# Substitutions in a minibinder against an ABC transporter domain-containing protein

The target is an ABC transporter domain-containing protein from Vagococcus salmoninarum.

Target sequence: MIELHNITVAYGKQQVLTDLTLTLNSGQIIGLVAPNGTGKSTFLHLLLNFIPPQSGKLLINQTLTYGSPKANRSIHQLITILPALEDLYPDLTGYEHLRLYQRLWQQPSSHLPQIIETLDMSAFLKLPVRRYSYGMRQRLALGMQLATNSPIMLMDEVMNGLDPSLVATVSQLLKDLAQEGKLIVIASHLLDNLEEISQRILFLNDQQVAYDWSKDNSQDSLSVSELYNEIYLQKRLKTKLS

Starting binder: MKKIEKAKEIFSKLKSINPSFFFTYIYDVLLSSDYSDEEFLDIVALIAYDIDPDLYDEVQELKKE

Folding the sequences together gives this model.
């Protein structure tokens, strides 16, 4: 569980969040939607303590307060982010990447065969990453994060480069991990997929959560795609006509 | 000079050669965990292999000491 108490954060001179109070509960997938990439990436980096807030307080599990050097190191053991594809090591094999993350987070190597099978990586795992396609790199990046077994997983565009059958497999895997107690935060532009897998979706706009969608409490007949249009696009038409 | 202290210096050099968000994150994780000397040196060597072959060779020499 991550708690934000009255958080204000900027990126350079731009205020990204202002006076935000929010709780991110374990055991669920939380979708993150914004009109541009800066808000989503700043939010994820805030949770990783890579961008400190200007004011307010963050906690993990009601006890681990952000801000001290010792706490920051503990945060990185509990929270992982999907590796960016440009940060992969081109001269290392896919298996060496999986072993690196498994060793860094001190997990049993006996967990790797299931990850390799689920993501269908056996055919290319012994090749250096410089030979990988975009889709192979994406599967590797997810496999690396899974190898950490971290209780909190942040994912930026996790489904990019995956074929439809693998999107379905990964979607089910993420639901199972959330049901086992993990907190999974997914920033994505694939709104139909987010609606399918997420228990909650946060729509960021104007330095706040403009809408907090919940699958269980939503009485609204609008889809997540339709909500996206109402929150981000229809305001332009109303302003233009008035 | 202890092997681990030399290996931490080598890893700091690797971070300066390839400064990225990802490498900073990995560096923090590596420093926050309690590894045996052998495990620490193996991890540093694996990362050095991709980034700087001279630093990789330095780590391999440390492993022989």
């Amino acid at each position: 569980m991550i708690e934000l108490h009255n958080i204000t954060v900027a990126y350079g001179k731009q205020q990204v969040l202002t006076d935000l109070t929010l709780t991110l509960n374990s055991g669920q997938i939380i979708g993150l939607v914004a009109p541009n990439g800066t808000g989503k990436s700043t939010f994820l980096h805030l949770l990783l303590n890579f961008i400190p807030p200007q004011s307010g307080k963050l906690l993990i599990n009601q006890t681990l307060t952000y801000g001290s050097p010792k706490a920051n190191r503990s945060i990185h053991q509990l929270i992982t982010i999907l590796p960016a594809l440009e940060d992969l090591y081109p001269d290392l094999t896919g298996y060496e990447h999986l072993r690196l993350y498994q060793r860094l987070w001190q997990q049993p190597s006996s967990h790797l065969p299931q990850i390799i099978e689920t993501l269908d990586m056996s055919a290319f795992l012994k090749l250096p990453v410089r030979r990988y396609s975009y889709g192979m790199r994406q599967r590797l990046a997810l496999g690396m994060q899974l190898a950490t077994n971290s209780p909190i997983m942040l994912m930026d565009e996790v489904m990019n480069g995956l074929d439809p059958s693998l999107v379905a497999t990964v979607s089910q895997l993420l639901k199972d991990l959330a049901q086992e107690g993990k907190l999974i935060v997914i920033a994505s532009h694939l709104l139909d997929n987010l609606e399918e897998i997420s228990q909650r979706i946060l729509f960021l706009n104007d330095q706040q959560v403009a809408y907090d969608w919940s699958k269980d409490n939503s009485q609204d007949s609008l889809s997540v795609s339709e909500l996206y249009n109402e929150i981000y696009l229809q305001k332009r038409l109303k302003t233009k006509l008035s | 000079m202890k092997k681990i202290e030399k290996a931490k210096e080598i890893f700091s050099k690797l971070k300066s050669i390839n400064p990225s968000f990802f490498f900073t994150y990995i560096y923090d994780v590596l420093l926050s965990s309690d590894y045996s000397d052998e495990e620490f040196l193996d991890i540093v060597a694996l990362i050095a292999y991709d980034i700087d072959p001279d630093l990789y060779d330095e780590v391999q020499e440390l492993k022989k000491e």

All structures and outcomes here are computed predictions, and none has been confirmed by experiment.

## Leu46→Phe

What happens when an aromatic ring replaces Leu46 in the binder's third helix?

Prediction: Expected affinity is essentially unchanged. Phenylalanine rests against the target's Leu92, Glu96 and Leu100, just as leucine does, so the larger hydrophobic group seems to fit without adding anything. The starting design remains the template for the next variant.

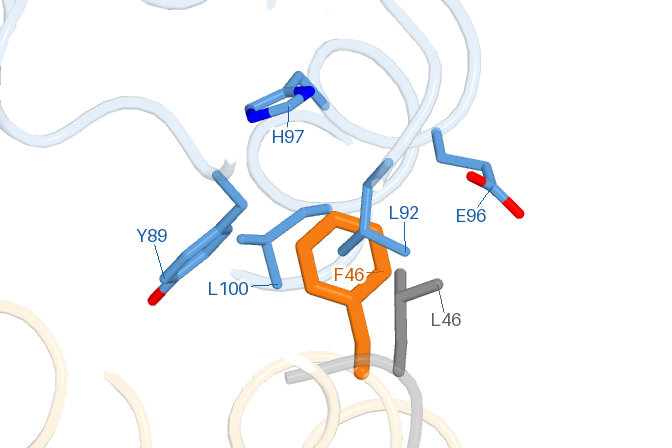
Leu46→Phe near target Leu92, Glu96 and Leu100, with the old side chain gray, the new one orange and target residues blue. Dashes in these pictures mark polar contacts in a single prediction; a bond that most other predictions lack is treated as absent in the text.

## Leu30→Arg

How does arginine fare at position 30, in the binder's second helix?

Prediction: The calculation strongly disfavors it. The template's leucine lies against target Leu104, whereas the variant has no reliable placement on the target. A charge probably suits this hydrophobic contact poorly. Leu30 stays.

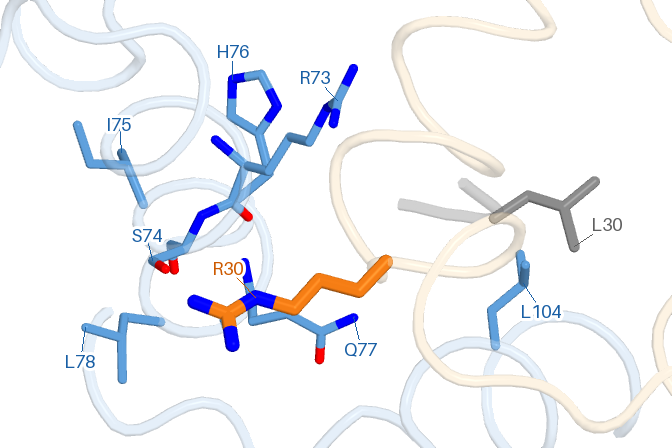
Leu30→Arg, overlaid on the template's pose, with target Arg73, His76, Gln77 and Leu104.

## Tyr25→Asp + Ser33→Val + Asp50→Lys

What follows from changing both interface helices and the loop between them?

Prediction: Computed affinity falls sharply, and the variant is dropped. In the template, Tyr25 touches target Phe50, His76 and Trp105 and hydrogen-bonds to the Ile79 backbone. Ser33 bonds to target Gln77, and Asp50 to the backbone of target Asp91. Valine cannot form a side-chain hydrogen bond, and Asp25 would bring charge among aromatic rings, but with no dependable pose the cause stays open.

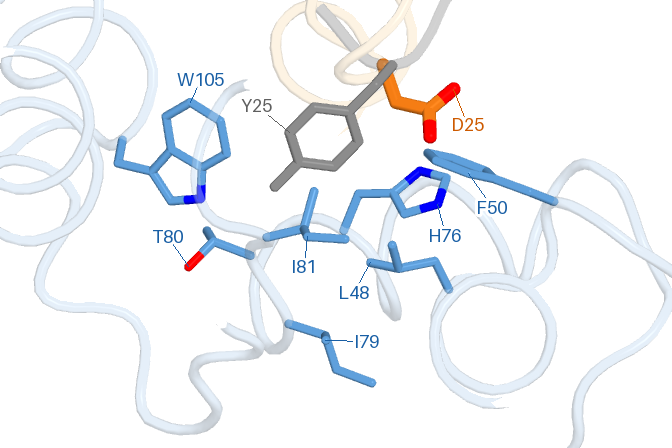
Tyr25→Asp with target Phe50, His76, Ile79 and Trp105.

## Phe22→Tyr + Tyr25→Arg + Leu46→Gln

What is the effect of more polar side chains at these three binder positions?

Prediction: The variant is expected to be a much weaker binder and is set aside. The template's Phe22 meets target Pro83, Asp87, Tyr89 and Tyr101. Adding a hydroxyl there, a charge at 25 and an amide at 46 may disrupt packing, though the complex is too uncertain to tell which matters.

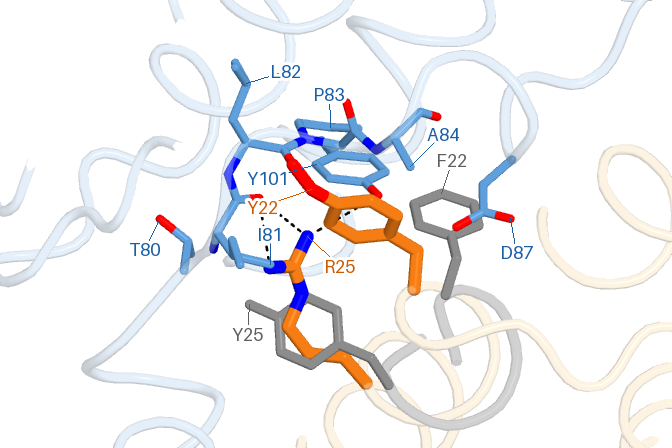
Tyr25→Arg and Phe22→Tyr with target Ile81, Pro83, Asp87 and Tyr101.

## Phe21→Pro

What does proline do at the start of the binder's second helix?

Prediction: Modelled affinity increases, and this variant becomes the template. Phenylalanine touches target His45 and Phe50, while proline keeps only Phe50. The binder's Phe22 trades target Tyr101 for Phe50, and other contacts are both gained and lost, so contacts alone do not explain the result. Proline often suits a helix's first turn, where its restricted backbone may help set the shape.

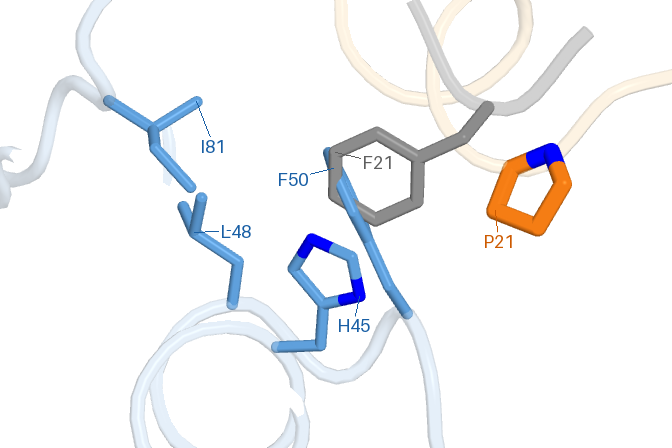
Phe21→Pro with target His45, Leu48, Phe50 and Ile81.

## Leu46→His

How does a polar ring compare with leucine at binder position 46?

Prediction: It is predicted to diminish binding, so Leu46 is retained. Leucine contacts target Glu96 in this template, whereas histidine only grazes Leu92, Leu100 and Arg103. The binder's Glu39 also loses its salt bridge to target Arg103. Since phenylalanine is tolerated here, polarity is a likelier cause than ring size.

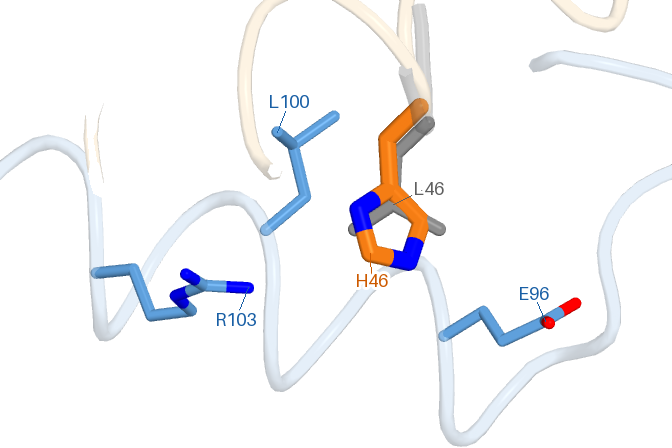
Leu46→His with target Glu96, Leu100 and Arg103.

## Ile47→Lys

What happens with lysine one position further along the binder's third helix?

Prediction: This variant is heavily disfavored by the calculation and is not kept. Isoleucine sits against target Leu100, but lysine leaves that residue and merely brushes Tyr89. The binder's loop rearranges too, with Asp34 and Tyr35 losing their contacts with target Gln106. A charged side chain apparently cannot replace this hydrophobic support.

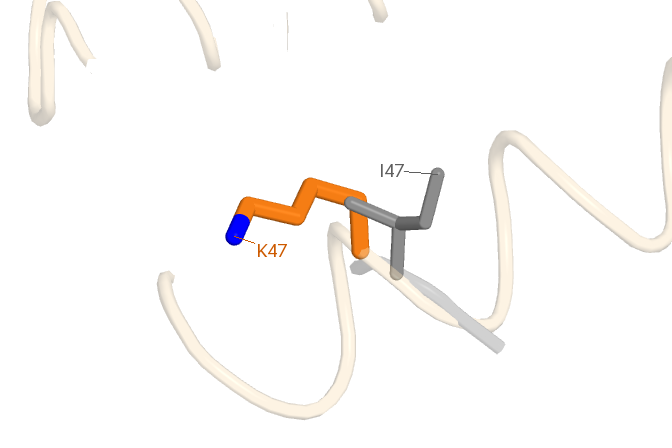
Ile47→Lys, with the template overlaid on the variant's pose and no target residue near enough to draw.

## Phe22→Met + Tyr25→Gln + Ser33→Met

What results when flexible, uncharged side chains replace two binder aromatics and a loop serine?

Prediction: Expected affinity rises substantially, making this the new template. Where Phe22 touches target Phe50 and Asp87, Met22 lies along Pro83, Asp87, Leu88 and Tyr89, and its backbone hydrogen-bonds to Asp87. Gln25 gives up tyrosine's contacts with target Leu48 and Phe50 but keeps His76, Trp105 and the bond to the Ile79 backbone.

Met33 exchanges serine's hydrogen bonds to target Gln77 and Gln106 for packing against both, and also reaches Trp105. The methionines may mold to the surface better, although no substitution can be credited separately.

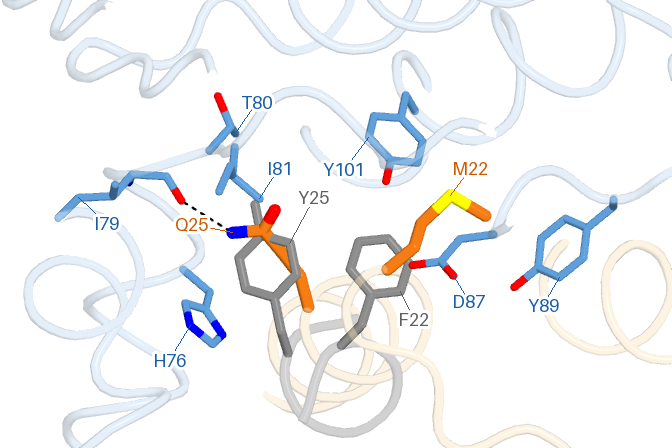
Tyr25→Gln and Phe22→Met with target His76, Ile79, Asp87 and Tyr89.

## Leu31→Ile + Ser32→Thr + Leu46→Asn

How do branched residues ending the binder's second helix combine with an amide at 46?

Prediction: The variant is expected to be a weaker binder, and the template stands. Ile31 loses leucine's faint contact with target Arg73, while Thr32 keeps serine's contacts and adds a bond to the Arg73 backbone. Asn46 barely reaches target Leu92 and leaves Glu96 and Leu100. That echoes His46, but branching close to the backbone at 31 and 32 could also strain the helix.

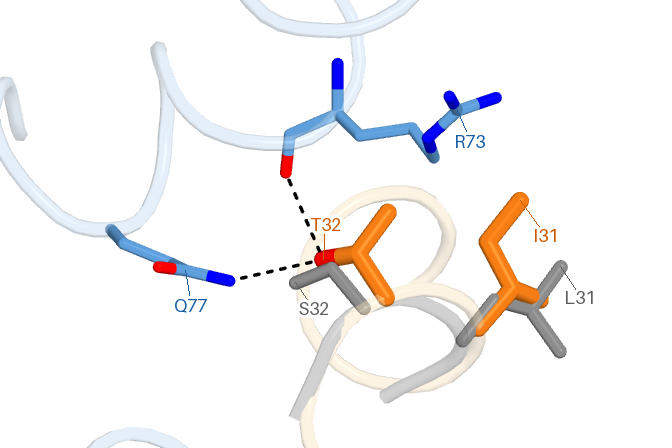
Ser32→Thr and Leu31→Ile with target Arg73 and Gln77.

## Ser20→Thr + Thr24→Leu + Ser32→Gly

What comes of enlarging two binder side chains while removing a third?

Prediction: The combination is predicted to boost binding and takes over as the template. Thr20, in the loop before the second helix, still touches target Asp87. Leu24 offers target Phe50 more hydrocarbon surface than threonine does. Gly32 loses serine's contact with target Arg73 but bonds to Gln77 through its backbone.

Elsewhere, binder Gln25 gains a bond to the target's Ile81 backbone, and Asp28 and Ile43 reach target Asn72 and Arg103, respectively. The helices may seat more snugly, but individual contributions are unresolved.

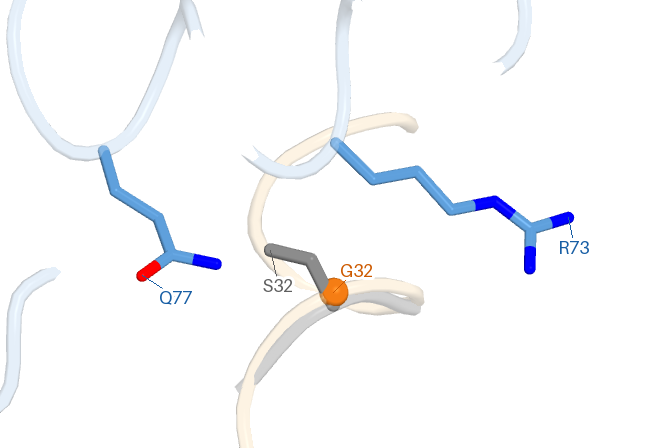
Ser32→Gly with target Arg73 and Gln77.

## Asp28→Asn

What is the effect of neutralizing Asp28 in the binder's second helix?

Prediction: Computed affinity holds about steady. Asparagine preserves the packing and hydrogen bond with target His76, while its other contact shifts from Asn72 to Arg73. The negative charge thus seems dispensable. The template keeps Asp28.

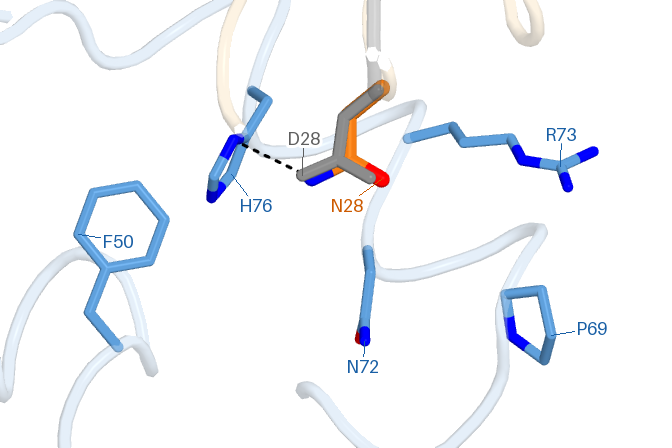
Asp28→Asn with target Asn72, Arg73 and His76.

## Lys2→Thr + Asp28→Asn + Asp50→Gln

What happens when three of the binder's charges are removed together?

Prediction: The calculation shows no clear preference, and the template is unchanged. Position 2, in the first helix, has no lasting target contact with either residue. Asn28 still touches target Asn72 and His76 but lacks the hydrogen bond to His76, which binder Gln25 now forms. Gln50 packs against target Tyr89 and Leu92 and loses aspartate's bond to the Asp91 backbone.

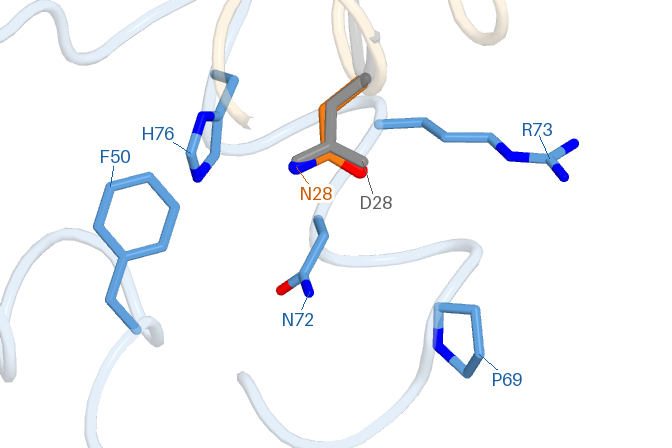
Asp28→Asn in the combined variant, with target Asn72, Arg73 and His76.

## Asp50→Gln

What does this substitution in the binder's third helix do alone?

Prediction: Predicted affinity again stays much the same, so Asp50 remains. Glutamine removes the like-charge pairing with target Asp91 and adds contact with Leu92. However, the bond to the Asp91 backbone disappears, and binder Ile47 and Ile51 lose touch with target Tyr89. The gains and losses plausibly cancel.

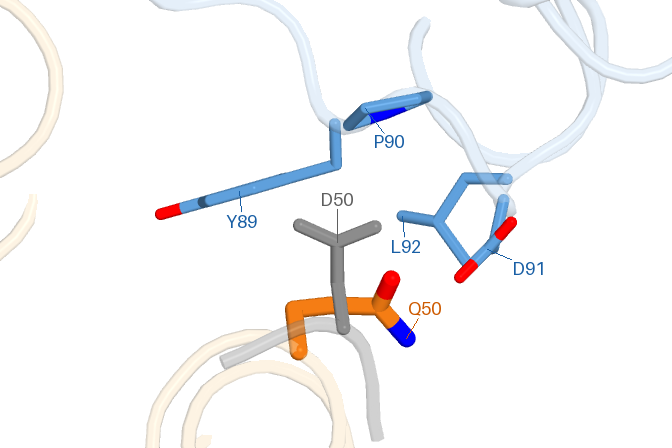
Asp50→Gln with target Tyr89, Pro90, Asp91 and Leu92.

## Leu46→Ile

How does leucine's isomer perform at binder position 46?

Prediction: It is expected to bind about as well as the template, which is retained. Isoleucine keeps target Leu92 but loses Glu96 and Leu100, while binder Met22 trades target Pro83 for Met144. Alongside Phe46 and His46, this suggests that hydrophobic character matters more here than exact shape.

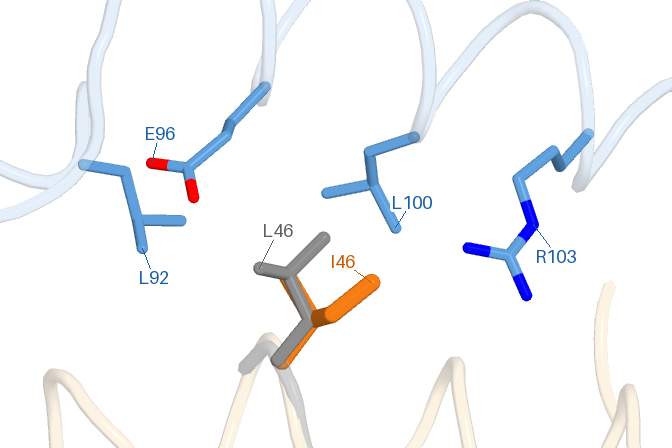
Leu46→Ile with target Leu92, Glu96, Leu100 and Arg103.

## Asp34→Glu

What follows from lengthening the acidic side chain in the binder's connecting loop?

Prediction: The calculation is largely indifferent, and Asp34 stays. Both residues hydrogen-bond to target Gln106 through their own backbone, which probably explains why side-chain length matters little.

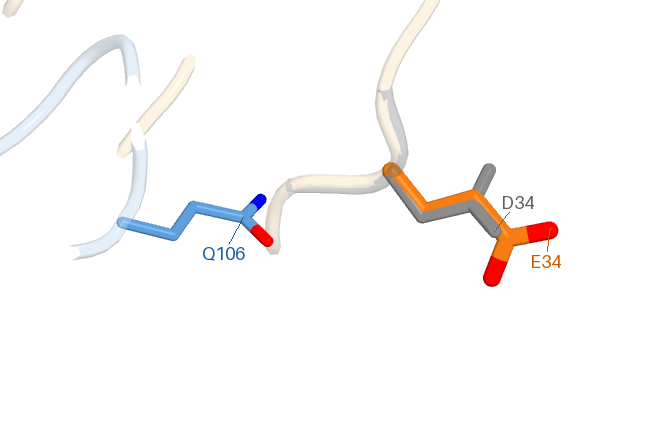
Asp34→Glu with target Gln106.

## What the target wants from a binder

The best design overall carries Ser20→Thr + Phe21→Pro + Phe22→Met + Thr24→Leu + Tyr25→Gln + Ser32→Gly + Ser33→Met. It has a confidently modelled interface and is predicted to bind much more strongly than the starting design.

Final binder: MKKIEKAKEIFSKLKSINPTPMFLQIYDVLLGMDYSDEEFLDIVALIAYDIDPDLYDEVQELKKE

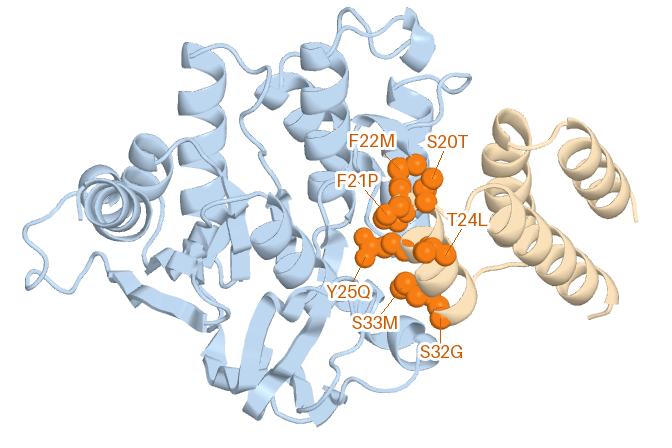
The final complex, with the target pale blue, the binder pale orange and side chains that differ from the start as orange spheres.

The predictions favor a hydrophobic center, with binder Ile26, Val29, Leu30 and Ile43 against target Leu104, and Leu46 and Ile47 against Leu100. Position 46 accepts leucine, isoleucine or phenylalanine. Around this center, the favored design sets Pro21 and Leu24 on target Phe50, Met22 along Asp87 to Tyr89, and Met33 against Trp105 and Gln106.

Its polar anchors are Gln25, bonded to the target's Ile79 and Ile81 backbone, and Gly32, whose backbone bonds to target Gln77. Binder Glu39 and Asp42, never varied, form salt bridges with target Arg103. Apart from Pro21, the adopted substitutions are supported only in combination. Positions 28 and 50 accept an acid or an amide, and 34 takes either acid.

The calculations argue most clearly against positive charge at binder positions 30 and 47, and against polar residues at 46. Charge at 25 also looks best avoided, though it appears only alongside other substitutions.